Mutating a minibinder against an archaeal peptidase A2 domain-containing protein

The target is a peptidase A2 domain-containing protein from Archaea: MGRIYKAVKLSSGKKSEMTVAFVDTGADETVISKRIAKKLDLKMYGEYEALSAAKEKITGKLATVTISDGKIADELVVGVSDQVFMESDEEGVETIIGIDFLQRNNVRLSFKR

The starting minibinder is: SKIFPRVAKQEGDKVIFEFTDEDDEVLLRLYFEVDEDGNLKYKKYENLSGYKFEVDKDGNVIQVN

The two are predicted to dock like this:
Amino acid sequence: MGRIYKAVKLSSGKKSEMTVAFVDTGADETVISKRIAKKLDLKMYGEYEALSAAKEKITGKLATVTISDGKIADELVVGVSDQVFMESDEEGVETIIGIDFLQRNNVRLSFKR
Amino acid sequence: SKIFPRVAKQEGDKVIFEFTDEDDEVLLRLYFEVDEDGNLKYKKYENLSGYKFEVDKDGNVIQVN
């Protein structure tokens, strides 16, 4: 299965940021970079925690952001962490779309097995 | 095999995304427009490399190794 990349708009209030996200069906939670969170002036709270593929602890904050792909838009609580992008196979992106977005919006991805 | 997406241009209602290699050579270019409601609308792509990319009708990119 090849890697899937998706262009999205991330927004909060009147601020928005266009970016290309990696779609990761193995990720429980959608994550954005600190740069995007700061650009959108997101309020960060709580704690985001995950394990990298190398079993190293990844930490960050949580924030609420709207993600749209031109067909659907959804307001989600996402992780905010630069560490996830340094320790993931997807170093070239600043957004990972996880199962939370996909399931919540009934997005069906056509993957061949 | 690593590709690096970026926003190459965002001017008016035009949005151009590019995928580069690690040497900053453009491999694939995607053309979008932003409609009056602020939604991204995919238009077309350009493959500027010898690599195989699959791009669906919505502009989603599948990297073919």
């Amino acid at each position: 299965m090849g890697r899937i990349y998706k262009a999205v708009k991330l927004s909060s209030g009147k601020k928005s940021e266009m970016t290309v996200a990696f779609v990761d069906t193995g990720a429980d939670e959608t994550v954005i970079s600190k740069r995007i969170a700061k650009k959108l002036d997101l309020k960060m709270y709580g704690e985001y925690e995950a394990l990298s593929a190398a079993k190293e602890k990844i930490t960050g904050k949580l924030a609420t952001v709207t993600i749209s792909d031109g067909k659907i838009a959804d307001e989600l609580v996402v992780g905010v962490s630069d560490q996830v992008f340094m320790e993931s196979d997807e170093e070239g992106v600043e957004t990972i779309i996880g199962i939370d977005f996909l399931q919540r919006n009934n997005v069906r991805l056509s993957f061949k097995r | 095999s690593k590709i690096f997406p970026r926003v190459a241009k965002q001017e008016g209602d035009k949005v151009i995304f590019e995928f580069t290699d690690e040497d900053d050579e453009v491999l694939l270019r995607l053309y979008f427009e932003v409609d009056e409601d602020g939604n991204l609308k995919y238009k077309k792509y350009e493959n500027l490399s010898g690599y195989k990319f699959e791009v669906d009708k919505d502009g989603n990119v599948i990297q073919v190794n």

Every structure and outcome here reflects a computational prediction of the interface, not a laboratory measurement.

1. The first variant puts tyrosine in place of the binder's Leu40, which rests against target Val8 and Met18, and glutamate in place of Asp58, which forms a salt bridge with target Lys71. Benchmarked against the starting design, our incumbent, it ranks far lower for predicted binding. Tyr40 hydrogen-bonds to the target backbone but leaves Met18, while Glu58 pairs with target Lys6 and Lys71 close to the like-charged Asp69. Either the bulky ring or the repulsion could be responsible.

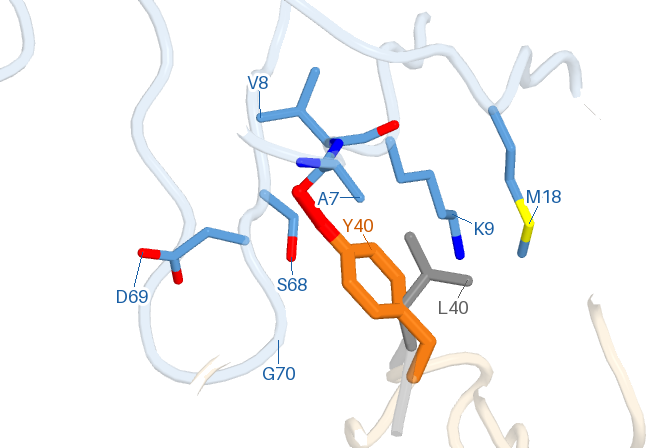
Tyrosine (orange) in place of Leu40 (gray), with target residues including Val8, Lys9 and Met18 in blue. Here and below, any dashes link polar atoms that lie close in one sampled model; some don't hold up in repeat predictions, and the text doesn't count them.

2. This variant has leucine in place of Ile62, a binder strand residue touching target Gly2 and Ile4. Modelled in complex with the target, it is seemingly a stronger binder and becomes the incumbent. Leu62 keeps target Gly2 and exchanges Ile4 for Met1 and Phe111. Moving the side chain's branch outward probably helps it reach both ends of the target chain.

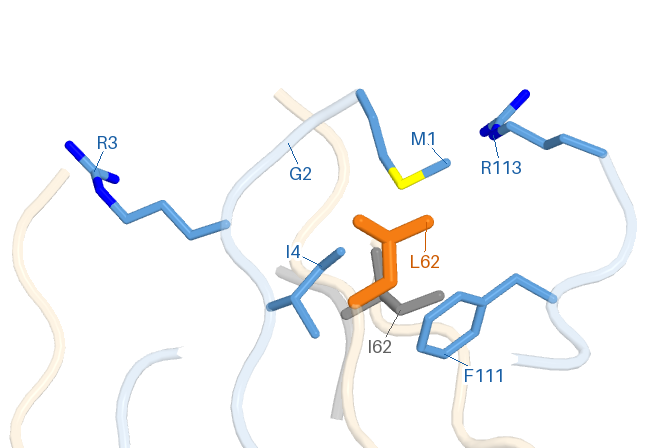
Leucine in place of Ile62, with target Met1, Gly2, Ile4 and Phe111.

3. Asparagine goes in place of Gly38, whose backbone hydrogen-bonds to target Lys9, and glutamate in place of Asp56, which bonds to the backbone of target Ser110 and lies against Ser110 and Phe111. The computed verdict is strongly detrimental. The hydrogen bonds survive, but Glu56 no longer nestles against target Ser110. The longer acid may fit poorly, or binder position 38 may need glycine's backbone freedom.

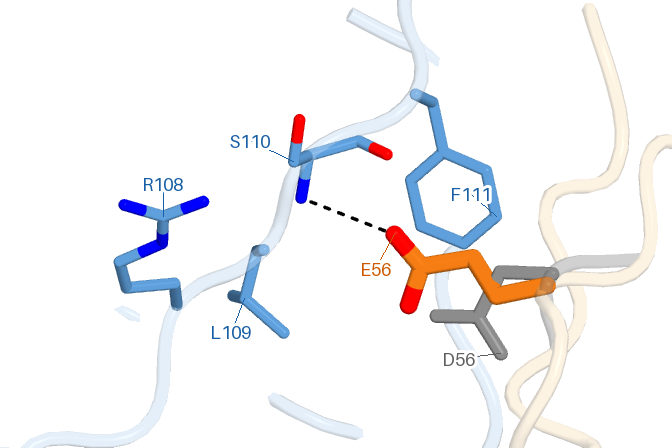
Glutamate in place of Asp56, with target Ser110 and Phe111.

4. Here the binder takes glutamate in place of Ile3, which touches target Tyr5, and isoleucine in place of Phe19, which touches target Tyr5 and Val20. Next to the incumbent, the variant is predicted to bind worse. Glu3 gains a salt bridge to target Arg3 and a hydrogen bond to Tyr5, but Ile19 falls short of target Val20. The new polar contacts may not repay the lost hydrophobic cover.

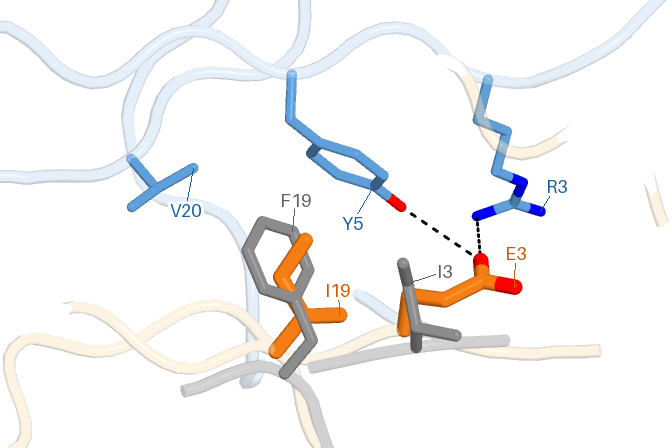
Glutamate in place of Ile3 and isoleucine in place of Phe19, with target Arg3, Tyr5 and Val20.

5. Aspartate is tried in place of Phe4, which sits on the binder's first strand against target Gly92. The call on predicted binding is unfavorable. Asp4 lies against target Glu91, which loses its salt bridge to binder Lys2, and binder Pro5 parts from target Gly92. Putting one acid beside another probably unsettles the contact with this target loop.

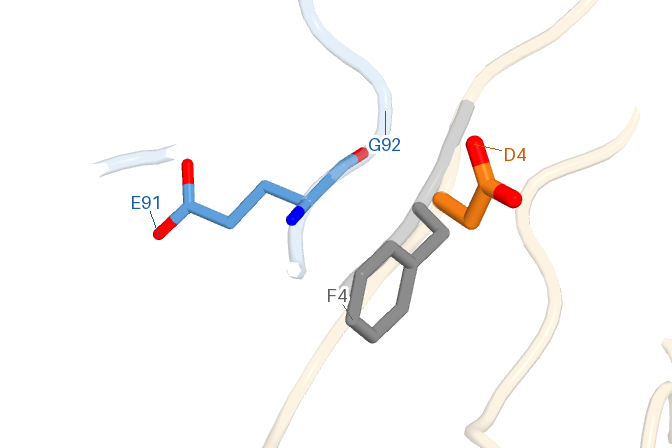
Aspartate in place of Phe4, with target Glu91 and Gly92.

6. The mutation is isoleucine in place of Val64, a binder loop residue that only grazes target Arg113. Set against the incumbent, the variant ranks about equally for predicted binding and is not kept. Ile64 finds no lasting partner on the target, so its extra carbon probably has little to contribute.

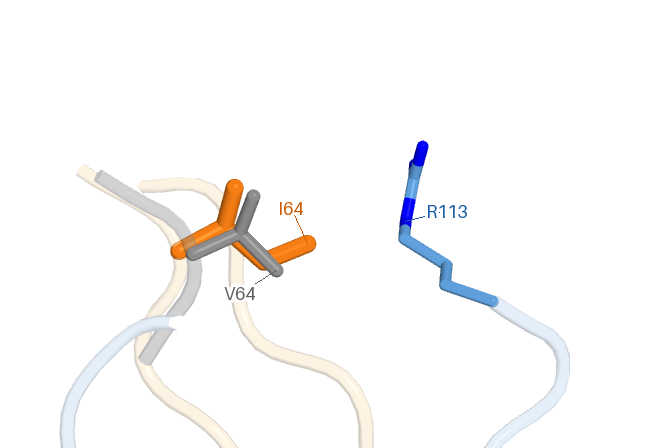
Isoleucine in place of Val64, with target Arg113.

7. This variant carries alanine in place of Lys2, which touches target Ser88 and pairs with Glu91, and leucine in place of Ile3, which leans on target Tyr5. In the modelled complex it seems no different as a binder, so the incumbent stays. Leu3 still meets target Tyr5, while Ala2 merely brushes target Glu90. The salt bridge appears dispensable, as ion pairs exposed to water often are.

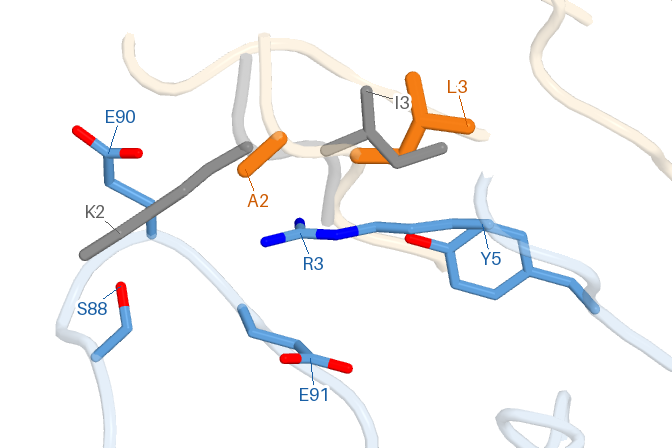
Alanine in place of Lys2 and leucine in place of Ile3, with target Tyr5, Ser88, Glu90 and Glu91.

8. Isoleucine goes in place of Phe4, next to target Gly92, and leucine in place of Val64, at the fringe of target Arg113. The predicted effect is beneficial, and both mutations enter the incumbent. Ile4 rests against target Glu91, as Asp4 did but without the negative charge, and Leu64 holds no persistent target contact. The contacts suggest Ile4 as the cause, but neither mutation is tested alone.

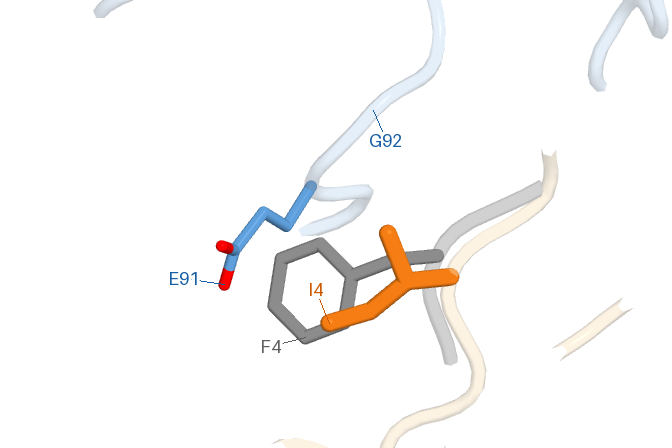
Isoleucine in place of Phe4, with target Glu91 and Gly92.

9. The binder receives valine in place of Gln63, which pairs backbone to backbone with target Arg3. The variant is expected to bind about as well as the incumbent and is set aside. Val63 preserves the pairing and touches target Tyr5, but binder Ile3 loses that same ring. Gain and loss may simply cancel.

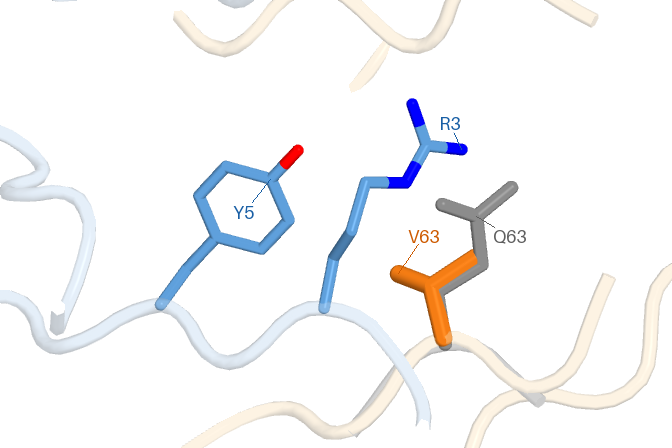
Valine in place of Gln63, with target Arg3 and Tyr5.

10. Tryptophan in place of Gln10 comes with aspartate in place of Leu40. Both original residues touch target Met18, and the leucine also reaches target Val8. Evaluated for binding, the pair is predicted to be strongly unfavorable. Trp10 hardly reaches Met18, and Asp40 keeps Met18 but loses Val8. Setting a charge on this nonpolar target patch is probably costly, though the tryptophan may share the blame.

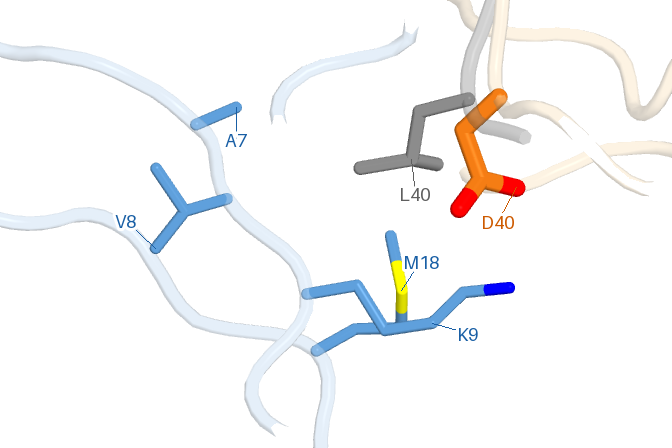
Aspartate in place of Leu40, with target Val8 and Met18.

11. Valine goes in place of Asp56, the partner of target Ser110 and Phe111, and isoleucine in place of Val61, whose backbone pairs with that of target Tyr5. Benchmarked against the incumbent, the variant ranks far lower for predicted binding. It cannot be placed reliably on the target, so its contacts are unknown. Valine's side chain cannot hydrogen-bond as aspartate's can, which offers a tentative reason.

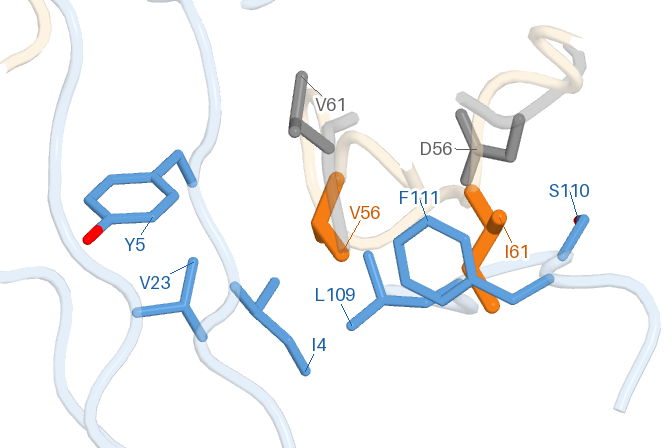
Valine in place of Asp56 and isoleucine in place of Val61, laid onto the incumbent's pose, with target Tyr5, Ser110 and Phe111.

12. This variant has glutamine in place of Phe32, which covers target Ala7, and methionine in place of Leu40, which meets target Val8 and Met18. Modelled with the target, it is seemingly a weaker binder. Met40 retains leucine's partners and adds target Ala7 and a backbone hydrogen bond with Gly70, whereas Gln32 only skims Ala7. Losing the aromatic ring may outweigh those additions.

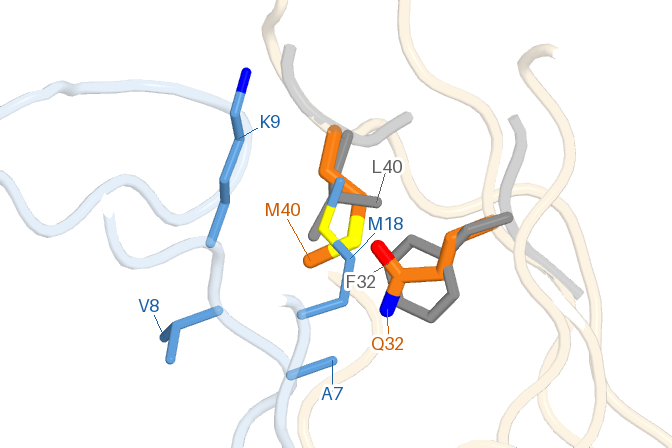
Glutamine in place of Phe32 and methionine in place of Leu40, with target Ala7, Val8 and Met18.

13. The mutations are glutamate in place of Val15, which touches target Met18, and threonine in place of Asp56, beside target Ser110 and Phe111. The computed verdict is heavily detrimental. Glu15 brings a charge against the methionine, and Thr56 keeps target Phe111 but loses the hydrogen bond to Ser110. Both could hurt. Every replacement of Asp56 has come with a large predicted loss, though always alongside another mutation.

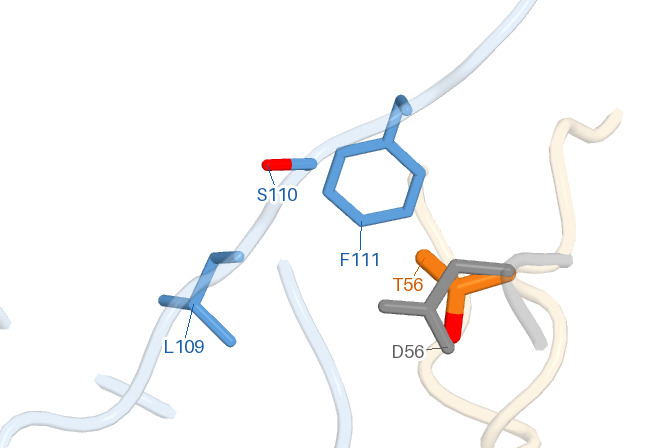
Threonine in place of Asp56, with target Leu109, Ser110 and Phe111.

14. Leucine goes in place of Phe17, which spans target Ala7, Met18, Thr19 and Val20, and also in place of Asp58, the salt-bridge partner of target Lys71. Next to the incumbent, the variant is predicted to bind worse. Leu17 reaches only target Ala7 and Val20, and Leu58 touches the lysine without balancing its charge. Thinner cover of the target's strands is a plausible cause, as is the missing ion pair.

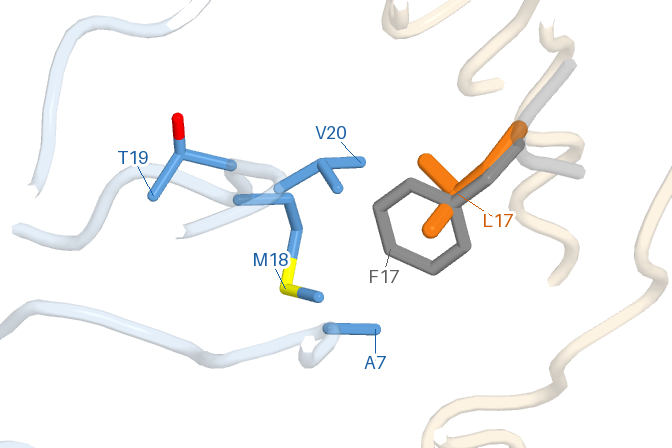
Leucine in place of Phe17, with target Ala7, Met18, Thr19 and Val20.

15. The sole mutation is leucine in place of Phe32, over target Ala7. The call on predicted binding is unfavorable. Leu32 still touches that alanine, so the contacts do not explain the drop. Because glutamine here also accompanied a loss, the ring may supply a shape, or support for the binder's fold, that neither substitute matches.

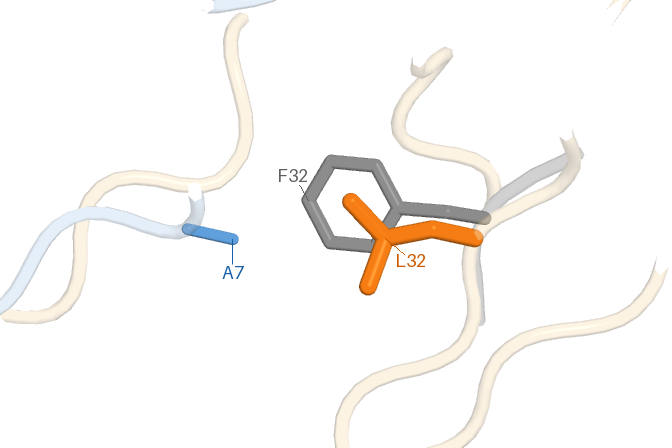
Leucine in place of Phe32, with target Ala7.

16. This variant puts leucine in place of Lys57, near the like-charged target Lys71, and leucine in place of Val61, the backbone partner of target Tyr5. It ranks about level with the incumbent for predicted binding and is not carried forward. Leu57 just grazes target Ser110, while Leu61 keeps the backbone bond and also leans on the tyrosine. Removing the repulsion and adding this contact apparently bring little net benefit.

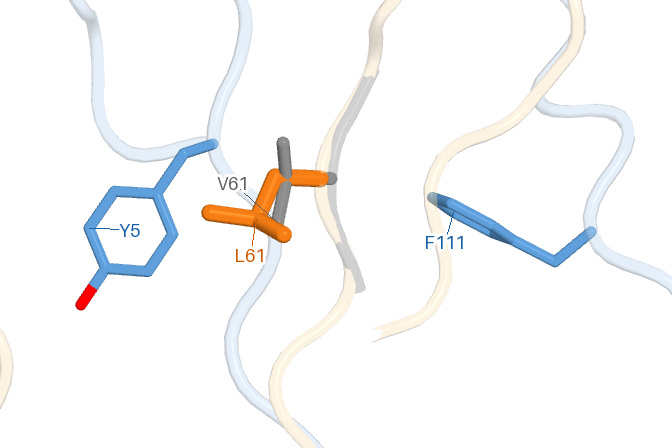
Leucine in place of Val61, with target Tyr5 and Phe111.

17. Threonine goes in place of Asn39, which scarcely meets target Gly70, and asparagine in place of Leu40, against target Val8 and Met18. In the modelled complex, the variant looks like a weaker binder. Thr39 settles against the glycine, but Asn40 loses target Val8, just as Asp40 did. This suggests that even an uncharged polar group suits the patch poorly.

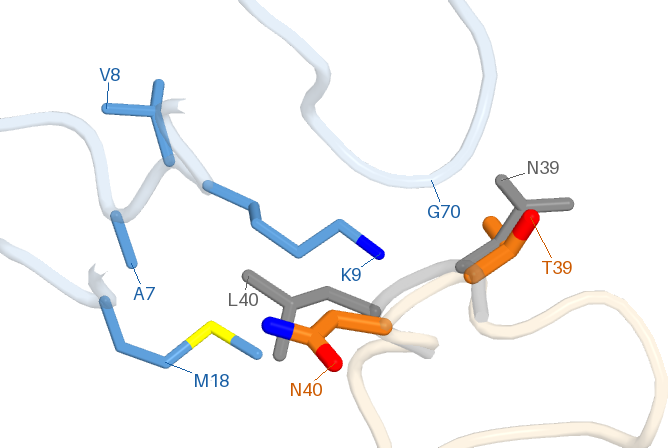
Threonine in place of Asn39 and asparagine in place of Leu40, with target Val8, Met18 and Gly70.

18. The binder takes valine in place of Ile3, against target Tyr5, and valine in place of Lys41, which hydrogen-bonds to the backbone of target Gly70. The computed verdict is beneficial, and this variant becomes the incumbent. Val3 stays on the tyrosine and Val41 has no stable target contact, leaving the gain unexplained by the interface. Valine favors strands, so it might steady the binder at position 41.

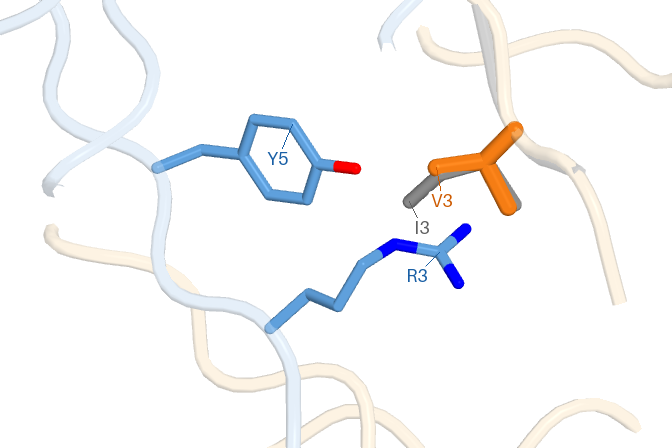
Valine in place of Ile3, with target Arg3 and Tyr5.

19. Methionine goes in place of Pro5, which fits against target Val20, Gly92 and Val93, and tyrosine in place of Phe17, over target Ala7 and Met18 through Val20. Compared with the incumbent, the variant is predicted to bind far worse. Tyr17 keeps the same partners, but Met5 retains only target Val20, and binder Val3 leaves target Tyr5. Proline's rigid ring may position the start of the binder, although burying tyrosine's hydroxyl could also be costly.

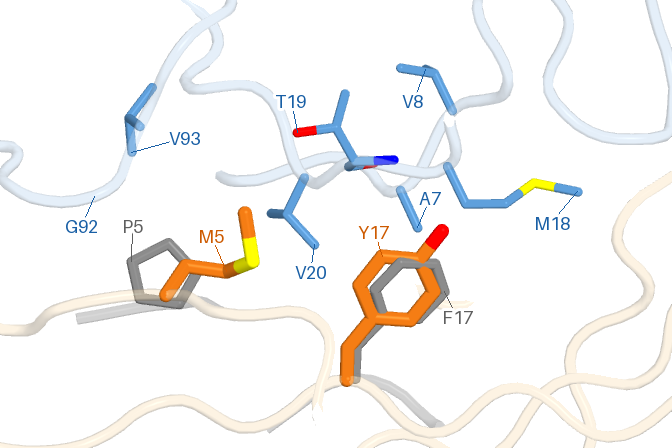
Methionine in place of Pro5 and tyrosine in place of Phe17, with target Ala7, Met18, Val20, Gly92 and Val93.

The best design overall is variant 18, which ranks far above the start for predicted binding and has a confidently modelled interface. It carries valine in place of Ile3, isoleucine in place of Phe4, valine in place of Lys41, and leucine in place of both Ile62 and Val64.

Its sequence is: SKVIPRVAKQEGDKVIFEFTDEDDEVLLRLYFEVDEDGNLVYKKYENLSGYKFEVDKDGNVLQLN

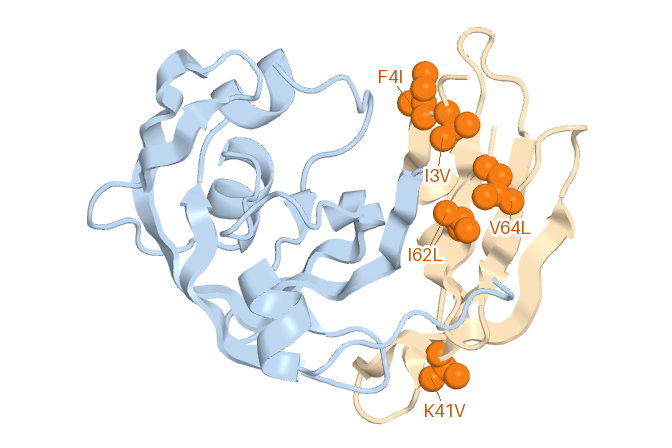
The whole final complex, with the target pale blue, the binder pale orange and the side chains that differ from the start as orange spheres.

Against this target, the predictions favor hydrophobic cover for the strand surface formed by Tyr5, Ala7, Val8, Met18 and Val20. On the binder, that means phenylalanine at positions 17, 19 and 32, leucine at 40, aliphatic residues at 3 and 15, and proline at 5 reaching toward target Gly92 and Val93. They also favor keeping the backbone pairing of binder positions 61 and 63 with target Tyr5 and Arg3, where some side-chain change is tolerated, with leucine at 62 reaching target Phe111. Binder position 56 appears to want a short hydrogen-bonding aspartate for target Ser110, and position 4 a nonpolar residue beside target Glu91. Many of these preferences rest on paired mutations, with the most direct evidence at binder positions 4, 32 and 62.

The predictions leave room for change at binder positions 2, 41, 57 and 64. They disfavor shrinking the phenylalanines over the target's strands, putting polar or charged groups on its Val8 and Met18 patch, setting an acid beside its Glu91, and replacing the binder's Pro5 or Asp56.